# Reshaping a nanobody against an anti-sigma factor antagonist

A phenylalanine is the only aromatic residue in this site on the anti-sigma factor antagonist from Victivallis. It shares a mostly helical surface with leucines, isoleucines, small polar side chains, a few charges and a loop glycine. The binder is a nanobody, and every structure and binding outcome described here is predicted, not measured.

Target sequence, possibly one domain of the protein: MELDFKSENGVTVLTMSGRLDSATSGPAEQKISEELSRGGSWIVLMRDLEYVSSAGLRVFLLMAKRLRAAGGKLALAEPAPGVREVLDISGFSTIFTICGDLNDARTALQ

Starting nanobody: EVQLVESGGGLVQAGGSLRLSCVASGIIDNFDFLAWYRQPPGNERDWVATILDDFTLYADSVKGRFTVSRDNAKNTLYLQMNSLEPEDTATYYCWDINRKIWGQGTLVTVSS

Computed backbone of the complex, before any changes:
């Protein structure tokens, strides 16, 4: 599980690569929590995210809660078909802003 | 193994209330990531509500009227449904997201 953080113009783009599962979610959550001090709004870029479990979905809920508390927003961008299905069946598609590409996600955060 | 059994469905007048239960049978280590779905007659299953630990999520169509909750000591998921409308008529299913298992369903019929 690899995480890449790039901030530009008050928006942090988190690129997630690999699998977000029971084994990787704890370390990922810890690293994300450290980086949330950047403030602003975040986009999770999921183009290289191969898999997400329920433990992984918990990470996104934590991010959304913390960002909202600090006045920021969260969008999810470019989920692969399999990951999108998990988001849909878990109800995330009705709660989170999910965009087909990064540019749409940037627009949605404005 | 683990089975989910819904109960509490029935016939209710519009404006009424029902409380659904979903009980997990068998030995389970966690019962913390659960959802309610509903299937209206002749339609596909629609997401209703999700509970993950202390987070609760609701479909817009039920927000403010339905409340999802959980009793970990009893391995039971609840759905409190208030201000019921005829369009809430459906078979309601609980879904254990971690284990990917559905319950058998309980029918709710809301008469006008």
């Amino acid at each position: 599980m690899e995480l890449d953080f790039k901030s530009e113009n008050g928006v942090t783009v988190l690129t997630m690569s690999g699998r977000l599962d029971s084994a990787t979610s704890g370390p990922a959550e810890q690293k994300i929590s450290e980086e949330l001090s950047r403030g602003g709004s975040w986009i999770v870029l999921m183009r290289d995210l191969e898999y997400v479990s329920s433990a992984g979905l918990r990470v996104f809920l934590l991010m959304a809660k913390r960002l909202r508390a600090a006045g920021g927003k969260l969008a999810l961008a470019e989920p692969a078909p399999g990951v999108r299905e998990v988001l849909d069946i878990s109800g995330f598609s009705t709660i989170f802003t999910i965009c087909g590409d990064l540019n749409d996600a940037r627009t949605a955060l404005q | 193994e683990v089975q989910l059994v819904e109960s509490g469905g029935g016939l209710v007048q519009a404006g009424g209330s029902l409380r659904l239960s979903c009980v997990a049978s068998g030995i389970i280590d966690n019962f913390d990531f659960l959802a309610w779905y509903r299937q209206p007659p002749g339609n596909e299953r629609d997401w209703v509500a999700t509970i993950l630990d202390d987070f609760t999520l609701y479909a817009d169509s039920v927000k403010g009227r339905f409340t999802v909750s959980r009793d970990n000591a009893k391995n039971t998921l609840y759905l409190q449904m208030n201000s019921l409308e005829p369009e809430d008529t459906a078979t309601y299913y609980c879904w254990d997201i971690n284990r990917k298992i559905w319950g058998q369903g309980t029918l709710v019929t809301v008469s006008s």

Numbering runs sequentially along each chain, with no antibody scheme applied. Both chains start with a Leu57, so ownership matters.

In the starting model, the nanobody's CDR2 lies across the target's Leu57, Arg58, Leu61, Phe92 and Ile95, with its Asp53 forming a salt bridge to Arg58. The nanobody's Tyr37 and Thr50 hydrogen-bond to the target backbone at Ile89 and Ser90 respectively, and its framework Trp47 covers Gly91, Thr94 and Ile95. CDR1 and CDR3 add further packing. Each variant is compared with the baseline, the best design up to that point.

## Asn30 to Ser

Swapping the nanobody's Asn30 for Ser leaves computed binding essentially level. Neither small polar side chain makes a lasting contact with the target from this CDR1 position, so there is probably little to gain or lose. The baseline keeps Asn30.

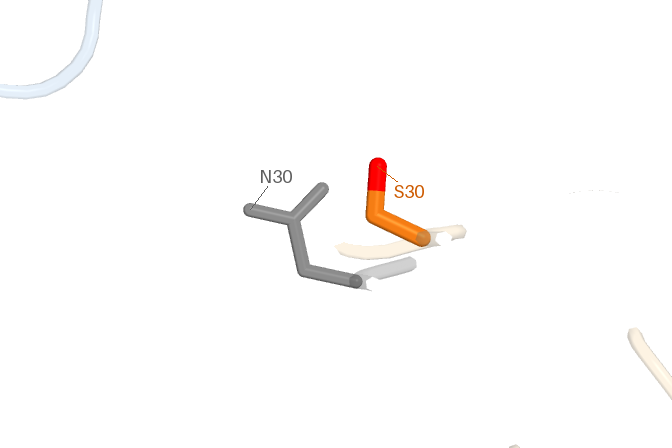
Asn30 to Ser, with no target residue near enough to draw; close-ups show the old side chain in gray, the new in orange and target residues in blue. Each close-up shows one of several predicted models, with close polar atoms joined by dashes; the description keeps to bonds found in a majority of the models.

## Phe55 to Lys and Asn98 to Thr

With Phe55 changed to Lys in CDR2 and Asn98 to Thr in CDR3, the variant is predicted to bind worse. Phe55 rests on the target's Leu61 in the baseline, while Asn98 only grazes its Ser54. The variant cannot be placed reliably. Putting a charge beside a leucine is a plausible cause, but the swaps are not separated, and both are dropped.

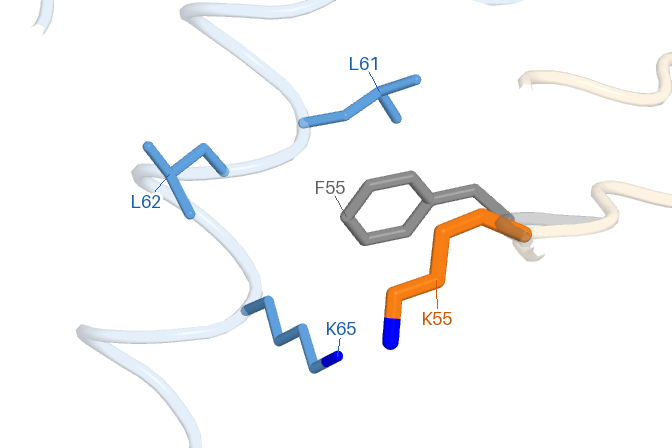
Phe55 to Lys, laid onto the earlier pose beside the target's Leu61, Leu62 and Lys65.

## Phe31 to Trp and Leu57 to Val

Changing the nanobody's Phe31 to Trp and its Leu57 to Val comes out ahead in the prediction. Neither aromatic at CDR1 position 31 holds a steady contact. In CDR2, the shorter Val57 gives up the target's Leu61 but keeps Phe92 and Ile95, and the nanobody's Phe33, Thr50 and Leu52 now reach Phe92 too. Closer packing around that ring may explain the gain, though neither swap can claim it alone. Both enter the baseline.

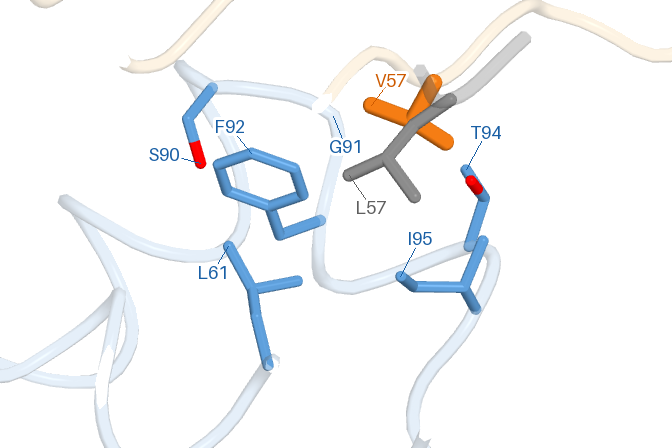
The nanobody's Leu57 to Val, with the target's Leu61, Phe92 and Ile95.

## Phe55 to Leu

Replacing Phe55 with Leu sends computed binding sharply down. In this baseline the ring spans the target's Arg58, Leu61 and Leu62, and leucine touches the same residues. The visible loss is nearby, where the nanobody's Thr50, Leu52 and Val57 all leave the target's Phe92. The ring may therefore help seat the whole loop.

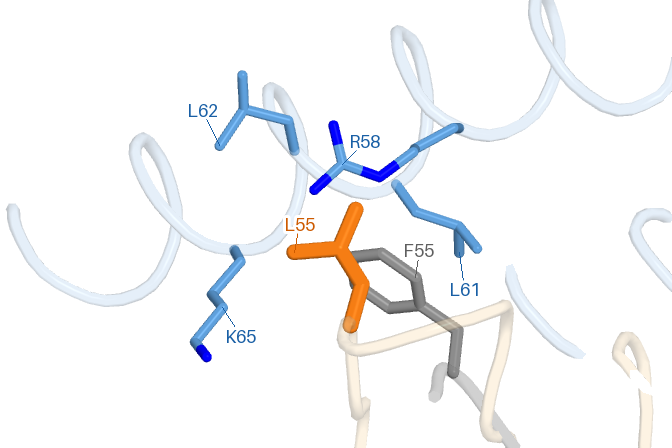
Phe55 to Leu, with the target's Arg58, Leu61 and Leu62.

## Phe55 to Ile

The Phe55 to Ile variant underperforms in silico. Isoleucine holds on to the target's Leu61 but loses Arg58 and Leu62. It is suitably nonpolar, yet its compact, branched shape seems unable to cover as much helix as a flat ring does.

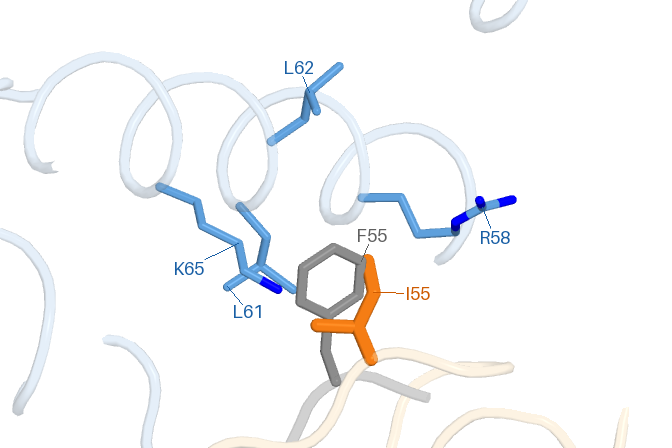
Phe55 to Ile, beside the target's Arg58, Leu61 and Leu62.

## Phe55 to Pro

With Pro in place of Phe55, the nanobody is predicted to bind worse. Proline meets only the target's Arg58, abandoning both leucines, and the nanobody's Phe33, Thr50 and Val57 lose the target's Phe92. Its short reach and constrained backbone could both contribute.

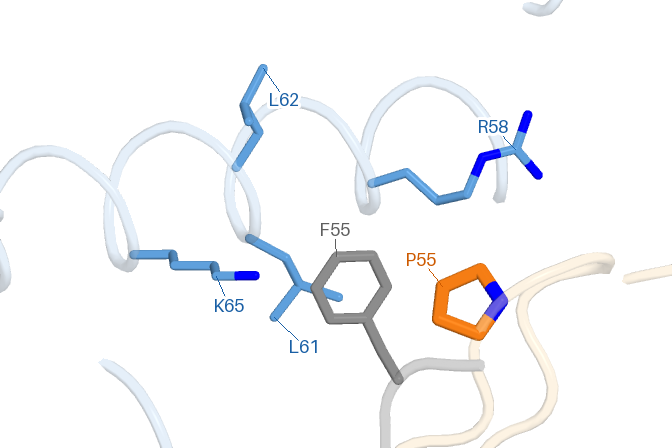
Phe55 to Pro, near the target's Arg58, Leu61 and Leu62.

## Phe55 to His

Phe55 to His comes out behind in the prediction. Histidine retains the target's Leu61 but not Arg58 or Leu62. Aromaticity alone is apparently insufficient: a smaller, more polar ring is a poorer match for leucines and the aliphatic stem of an arginine.

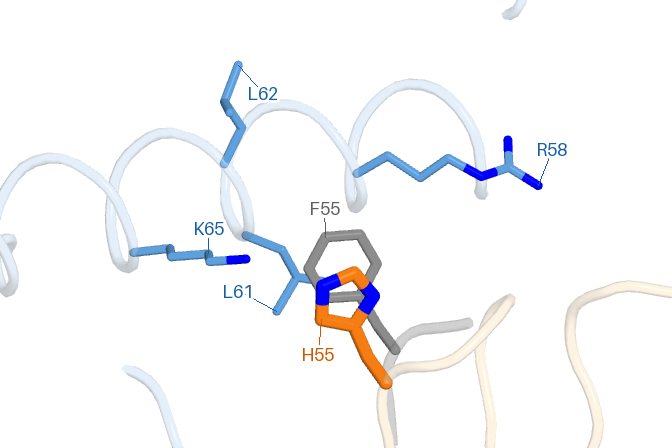
Phe55 to His, with the target's Arg58, Leu61 and Leu62.

## Phe55 to Glu

Computed binding goes down when Phe55 becomes Glu. The carboxylate finds a salt bridge with the target's Lys65, but the packing against Arg58, Leu61 and Leu62 disappears. Exposed ion pairs compete with water, and this one probably cannot repay the lost nonpolar burial.

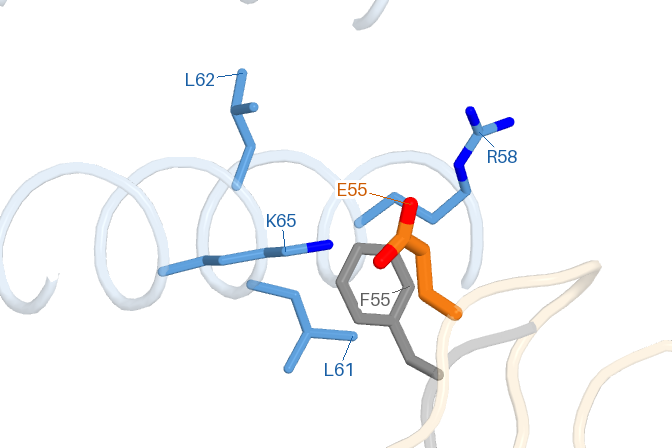
Phe55 to Glu, with the target's Lys65, Arg58, Leu61 and Leu62.

## Phe33 to Ile and Phe55 to Val

The variant combining Phe33 to Ile with Phe55 to Val falls far behind in the prediction. In the baseline, CDR1's Phe33 touches the target's Ser54, Leu57, Ser90 and Phe92, while Phe55 covers the patch around Leu61. With both rings replaced by smaller, beta-branched side chains, no dependable binding arrangement emerges. The blame cannot be divided between them.

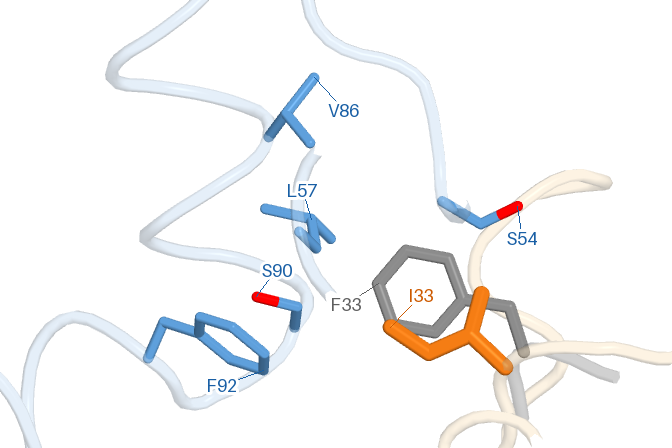
Phe33 to Ile, among the target's Ser54, Leu57, Val86, Ser90 and Phe92.

## Phe33 to Tyr

Phe33 to Tyr, by itself, is predicted to bind far worse. The swap adds only a hydroxyl, yet the model no longer settles on a trustworthy complex. With the original ring already against the target's Leu57 and Phe92, there may be no room for an extra oxygen, or no partner to satisfy it.

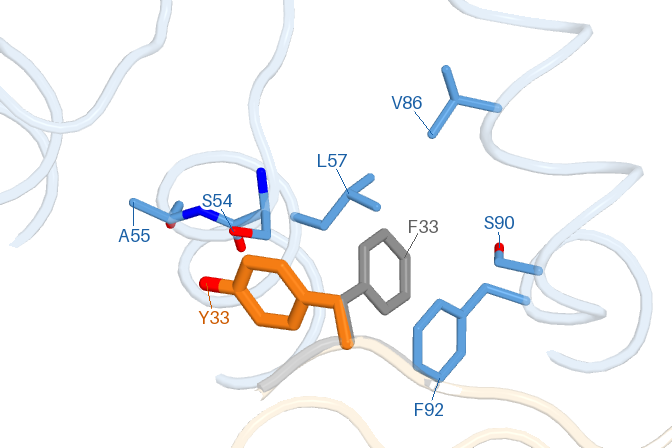
Phe33 to Tyr, superposed on the earlier pose near the target's Ser54, Leu57, Val86, Ser90 and Phe92.

## Phe55 to Met and Asn98 to Leu

Pairing Phe55 to Met with Asn98 to Leu underperforms badly in silico. The variant replaces the ring over the target's Leu61 with a flexible chain and puts a nonpolar group near its Ser54. The docking is too uncertain to read new contacts, so this result alone cannot single out either swap.

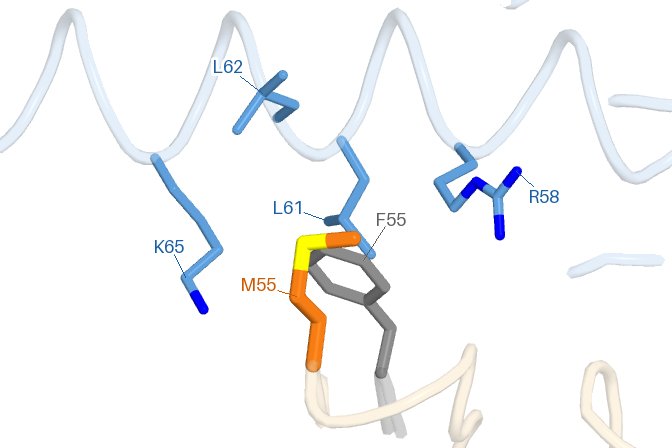
Phe55 to Met from the paired variant, with the target's Arg58, Leu61 and Leu62.

## Phe55 to Met

Phe55 to Met alone also drives computed binding far down, so the Asn98 swap is not needed for a large loss. Methionine keeps the target's Arg58 and Leu61 but misses Leu62, and the nanobody's Leu52 and Val57 come off the target's Phe92. A flexible chain seems a poor substitute for a rigid ring, and Phe55 stays in the baseline.

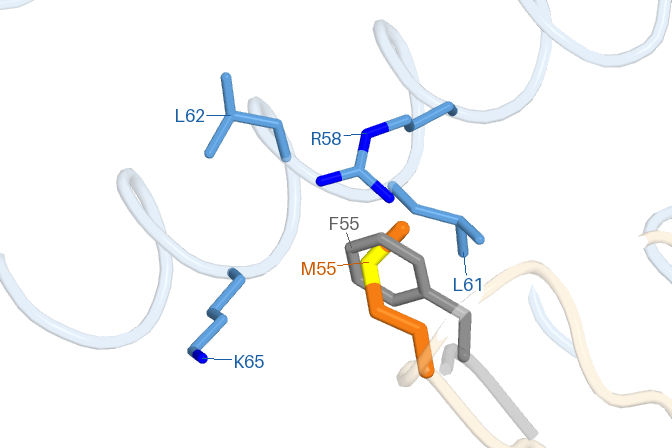
Phe55 to Met as a single swap, beside the target's Arg58, Leu61 and Leu62.

## Leu52 to Trp and Val57 to Ile

Changing Leu52 to Trp and Val57 to Ile, both in CDR2, gives a variant predicted to bind much worse. Leu52 normally nestles against the target's Leu57, Arg58 and Phe92, with Val57 against Phe92 and Ile95. Enlarging both leaves no credible modelled complex. Crowding around Phe92 is a reasonable guess, and neither swap is kept.

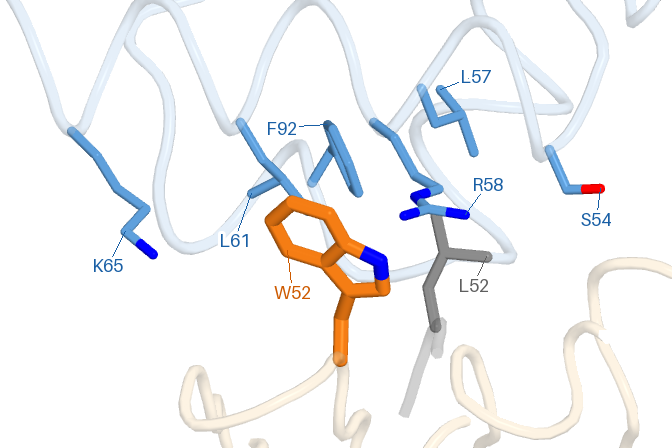
Leu52 to Trp, with the target's Ser54, Leu57, Arg58, Leu61 and Phe92.

## Ile97 to Leu

The Ile97 to Leu variant outperforms the baseline in silico. In CDR3, isoleucine touches only the target's Ser90, whereas leucine also reaches Ile89. Moving the branch one carbon outward appears to improve the nonpolar fit without adding volume. Although the nanobody's Trp47 loses the target's Thr94, Leu97 is carried forward.

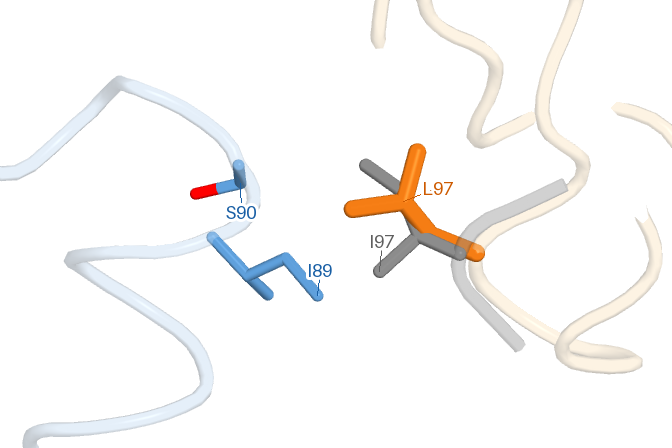
Ile97 to Leu, against the target's Ile89 and Ser90.

## Phe33 to Leu

Computed binding goes up when Phe33 becomes Leu. The ring here touches the target's Ser54, Leu57, Val86, Ser90 and Phe92; leucine keeps only Ser54 and Leu57. Elsewhere, the nanobody's Asp32 gains a hydrogen bond to Ser54, its Trp47 recovers Thr94, and its Phe55 picks up Ile95 while releasing Leu62. Its Asp53 loses packing against Arg58, though their salt bridge remains.

Leucine's own contacts do not explain the gain. A smaller side chain may let its neighbors settle, which would also fit the loss with the larger tyrosine. Leu33 joins the baseline.

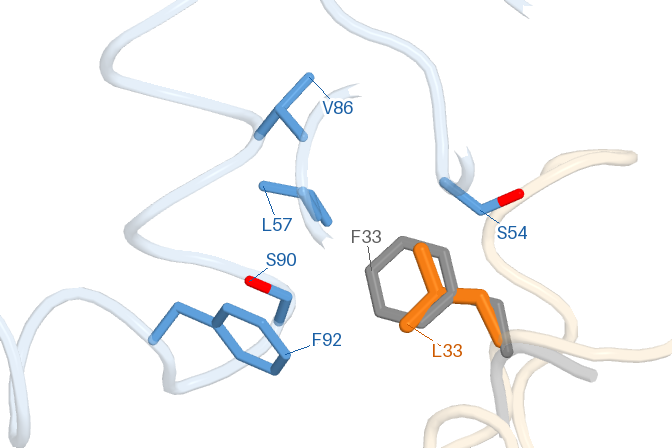
Phe33 to Leu, among the target's Ser54, Leu57, Val86, Ser90 and Phe92.

## Leu52 to Ala and Asp53 to Pro

Leu52 to Ala together with Asp53 to Pro comes out far behind in the prediction. Alanine merely brushes the target's Ser54, giving up Leu57, Arg58 and Phe92, and proline offers no lasting contact in place of the Arg58 salt bridge. The nanobody shifts, and its Asp32 loses its own salt bridge to Arg58. Its Trp47 gains contacts, including a hydrogen bond to the target's Ser90 backbone, but these seem poor compensation for the lost packing and charge pairing. Both swaps are dropped.

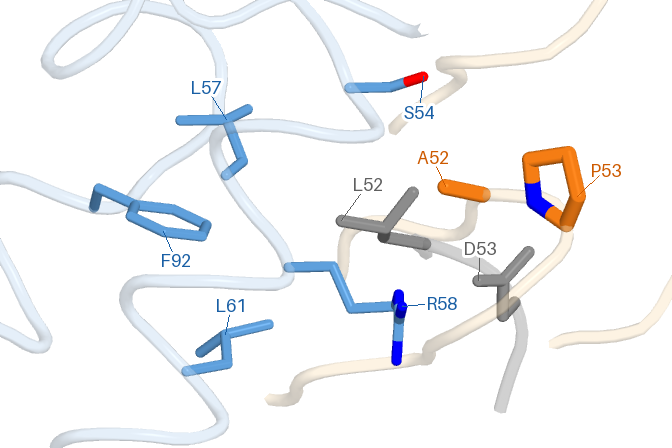
Leu52 to Ala and Asp53 to Pro, with the target's Ser54, Leu57, Arg58 and Phe92.

## Thr50 to Asn and Leu52 to Ser

With Thr50 changed to Asn and Leu52 to Ser, computed binding drops steeply. The baseline's Thr50 both touches the target's Ser90 and hydrogen-bonds to its backbone, while Leu52 supplies nonpolar packing nearby. The variant has no convincing docked position. Either swap could be responsible, since one alters the hydrogen-bond geometry and the other puts a small polar group on a greasy patch. Neither is retained.

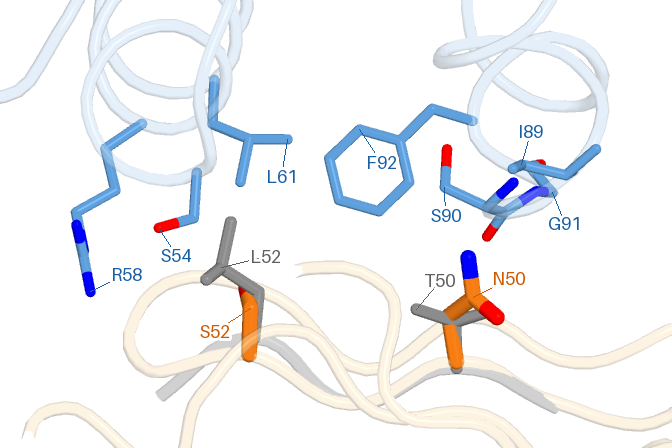
Thr50 to Asn and Leu52 to Ser, overlaid on the earlier pose with the target's Arg58, Ser90 and Phe92.

## Val57 to Leu and Trp95 to Ile

The variant with Val57 back to Leu and Trp95 to Ile is predicted to bind better. The nanobody's Leu57 keeps the target's Phe92 and Ile95 and adds Gly91, whose lack of a side chain allows a close approach. At CDR3 position 95, old and new residues alike only skim the target's Ile89. The added contact may help, but the swaps are not separated, and the result cautions against crediting valine for the earlier gain. Both go into the baseline.

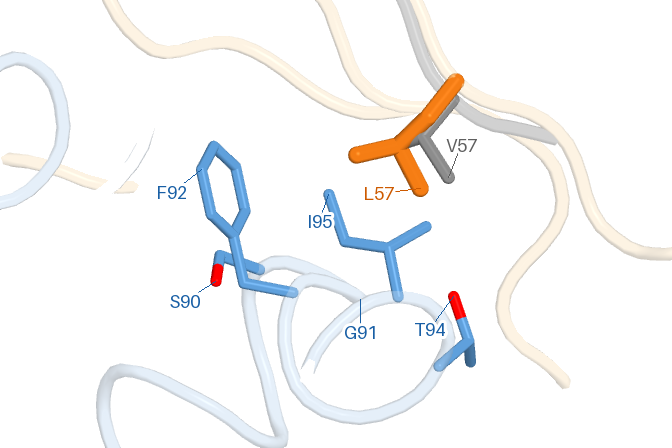
The nanobody's Val57 to Leu, with the target's Gly91, Phe92 and Ile95.

## Asn98 to Asp

Asn98 to Asp makes no real difference in the prediction. Where asparagine grazes the target's Ser54, aspartate sits against it and hydrogen-bonds to both its backbone and side chain. Meanwhile the nanobody's Asp32 loses its hydrogen bond to that serine and gains packing against Arg58. The serine seems mainly to have changed partners, and Asn98 stays.

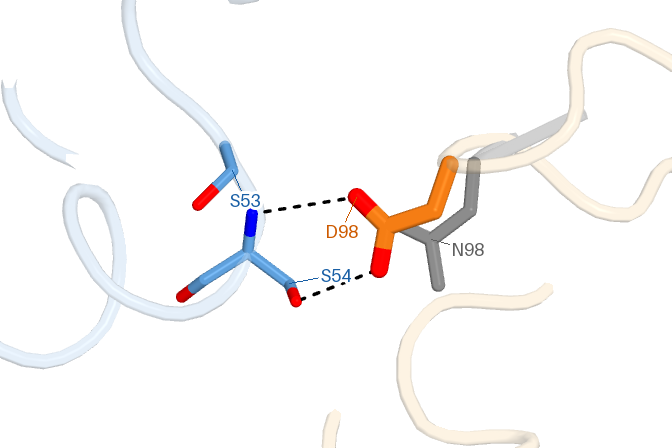
Asn98 to Asp, beside the target's Ser53 and Ser54.

## The resulting design

The best design overall is the baseline reached with Val57 to Leu and Trp95 to Ile. It is predicted to bind far better than the starting nanobody, with a confidently modelled interface. Position 57 is back where it began, so the net swaps are Phe31 to Trp, Phe33 to Leu, Trp95 to Ile and Ile97 to Leu.

Final nanobody: EVQLVESGGGLVQAGGSLRLSCVASGIIDNWDLLAWYRQPPGNERDWVATILDDFTLYADSVKGRFTVSRDNAKNTLYLQMNSLEPEDTATYYCIDLNRKIWGQGTLVTVSS

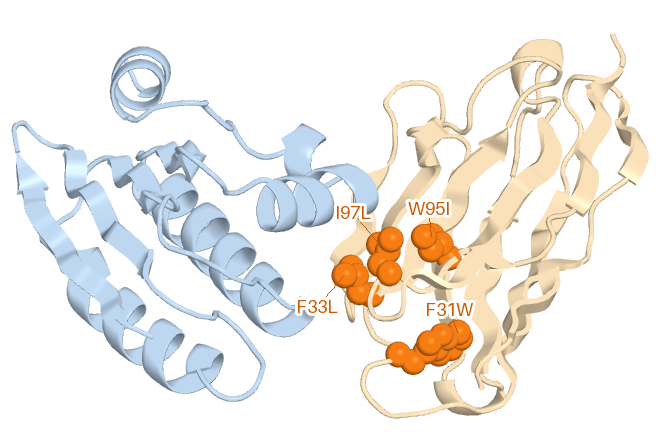
The whole final complex, with the target pale blue, the nanobody pale orange and side chains that differ from the start as orange spheres.

## What the target wants from a binder

The predictions favor closely fitted nonpolar side chains over the target's Leu57, Leu61, Phe92 and Ile95. The clearest preference is phenylalanine at nanobody position 55, since every replacement tried lowers computed binding. The nanobody's Leu52 and Leu57 flank the target's Phe92, although those positions were only changed in pairs. Single swaps support leucine at position 33, against the target's Ser54 and Leu57, and at position 97, against its Ile89 and Ser90.

Around that core, the favored model keeps the nanobody's Asp32 and Asp53 paired with the target's Arg58, and its Tyr37 and Thr50 hydrogen-bonded to the backbone of Ile89 and Ser90. Its Trp47 lies over Gly91 and Thr94. Of these, Asp32, Tyr37 and Trp47 were never varied, so their roles rest on the structure alone.

The predictions argue against tyrosine at nanobody position 33, against trading the Phe55 ring for an aliphatic chain or a salt bridge, and against combinations that greatly enlarge or shrink Leu52. An added hydrogen bond appears to offer little when it displaces an existing one.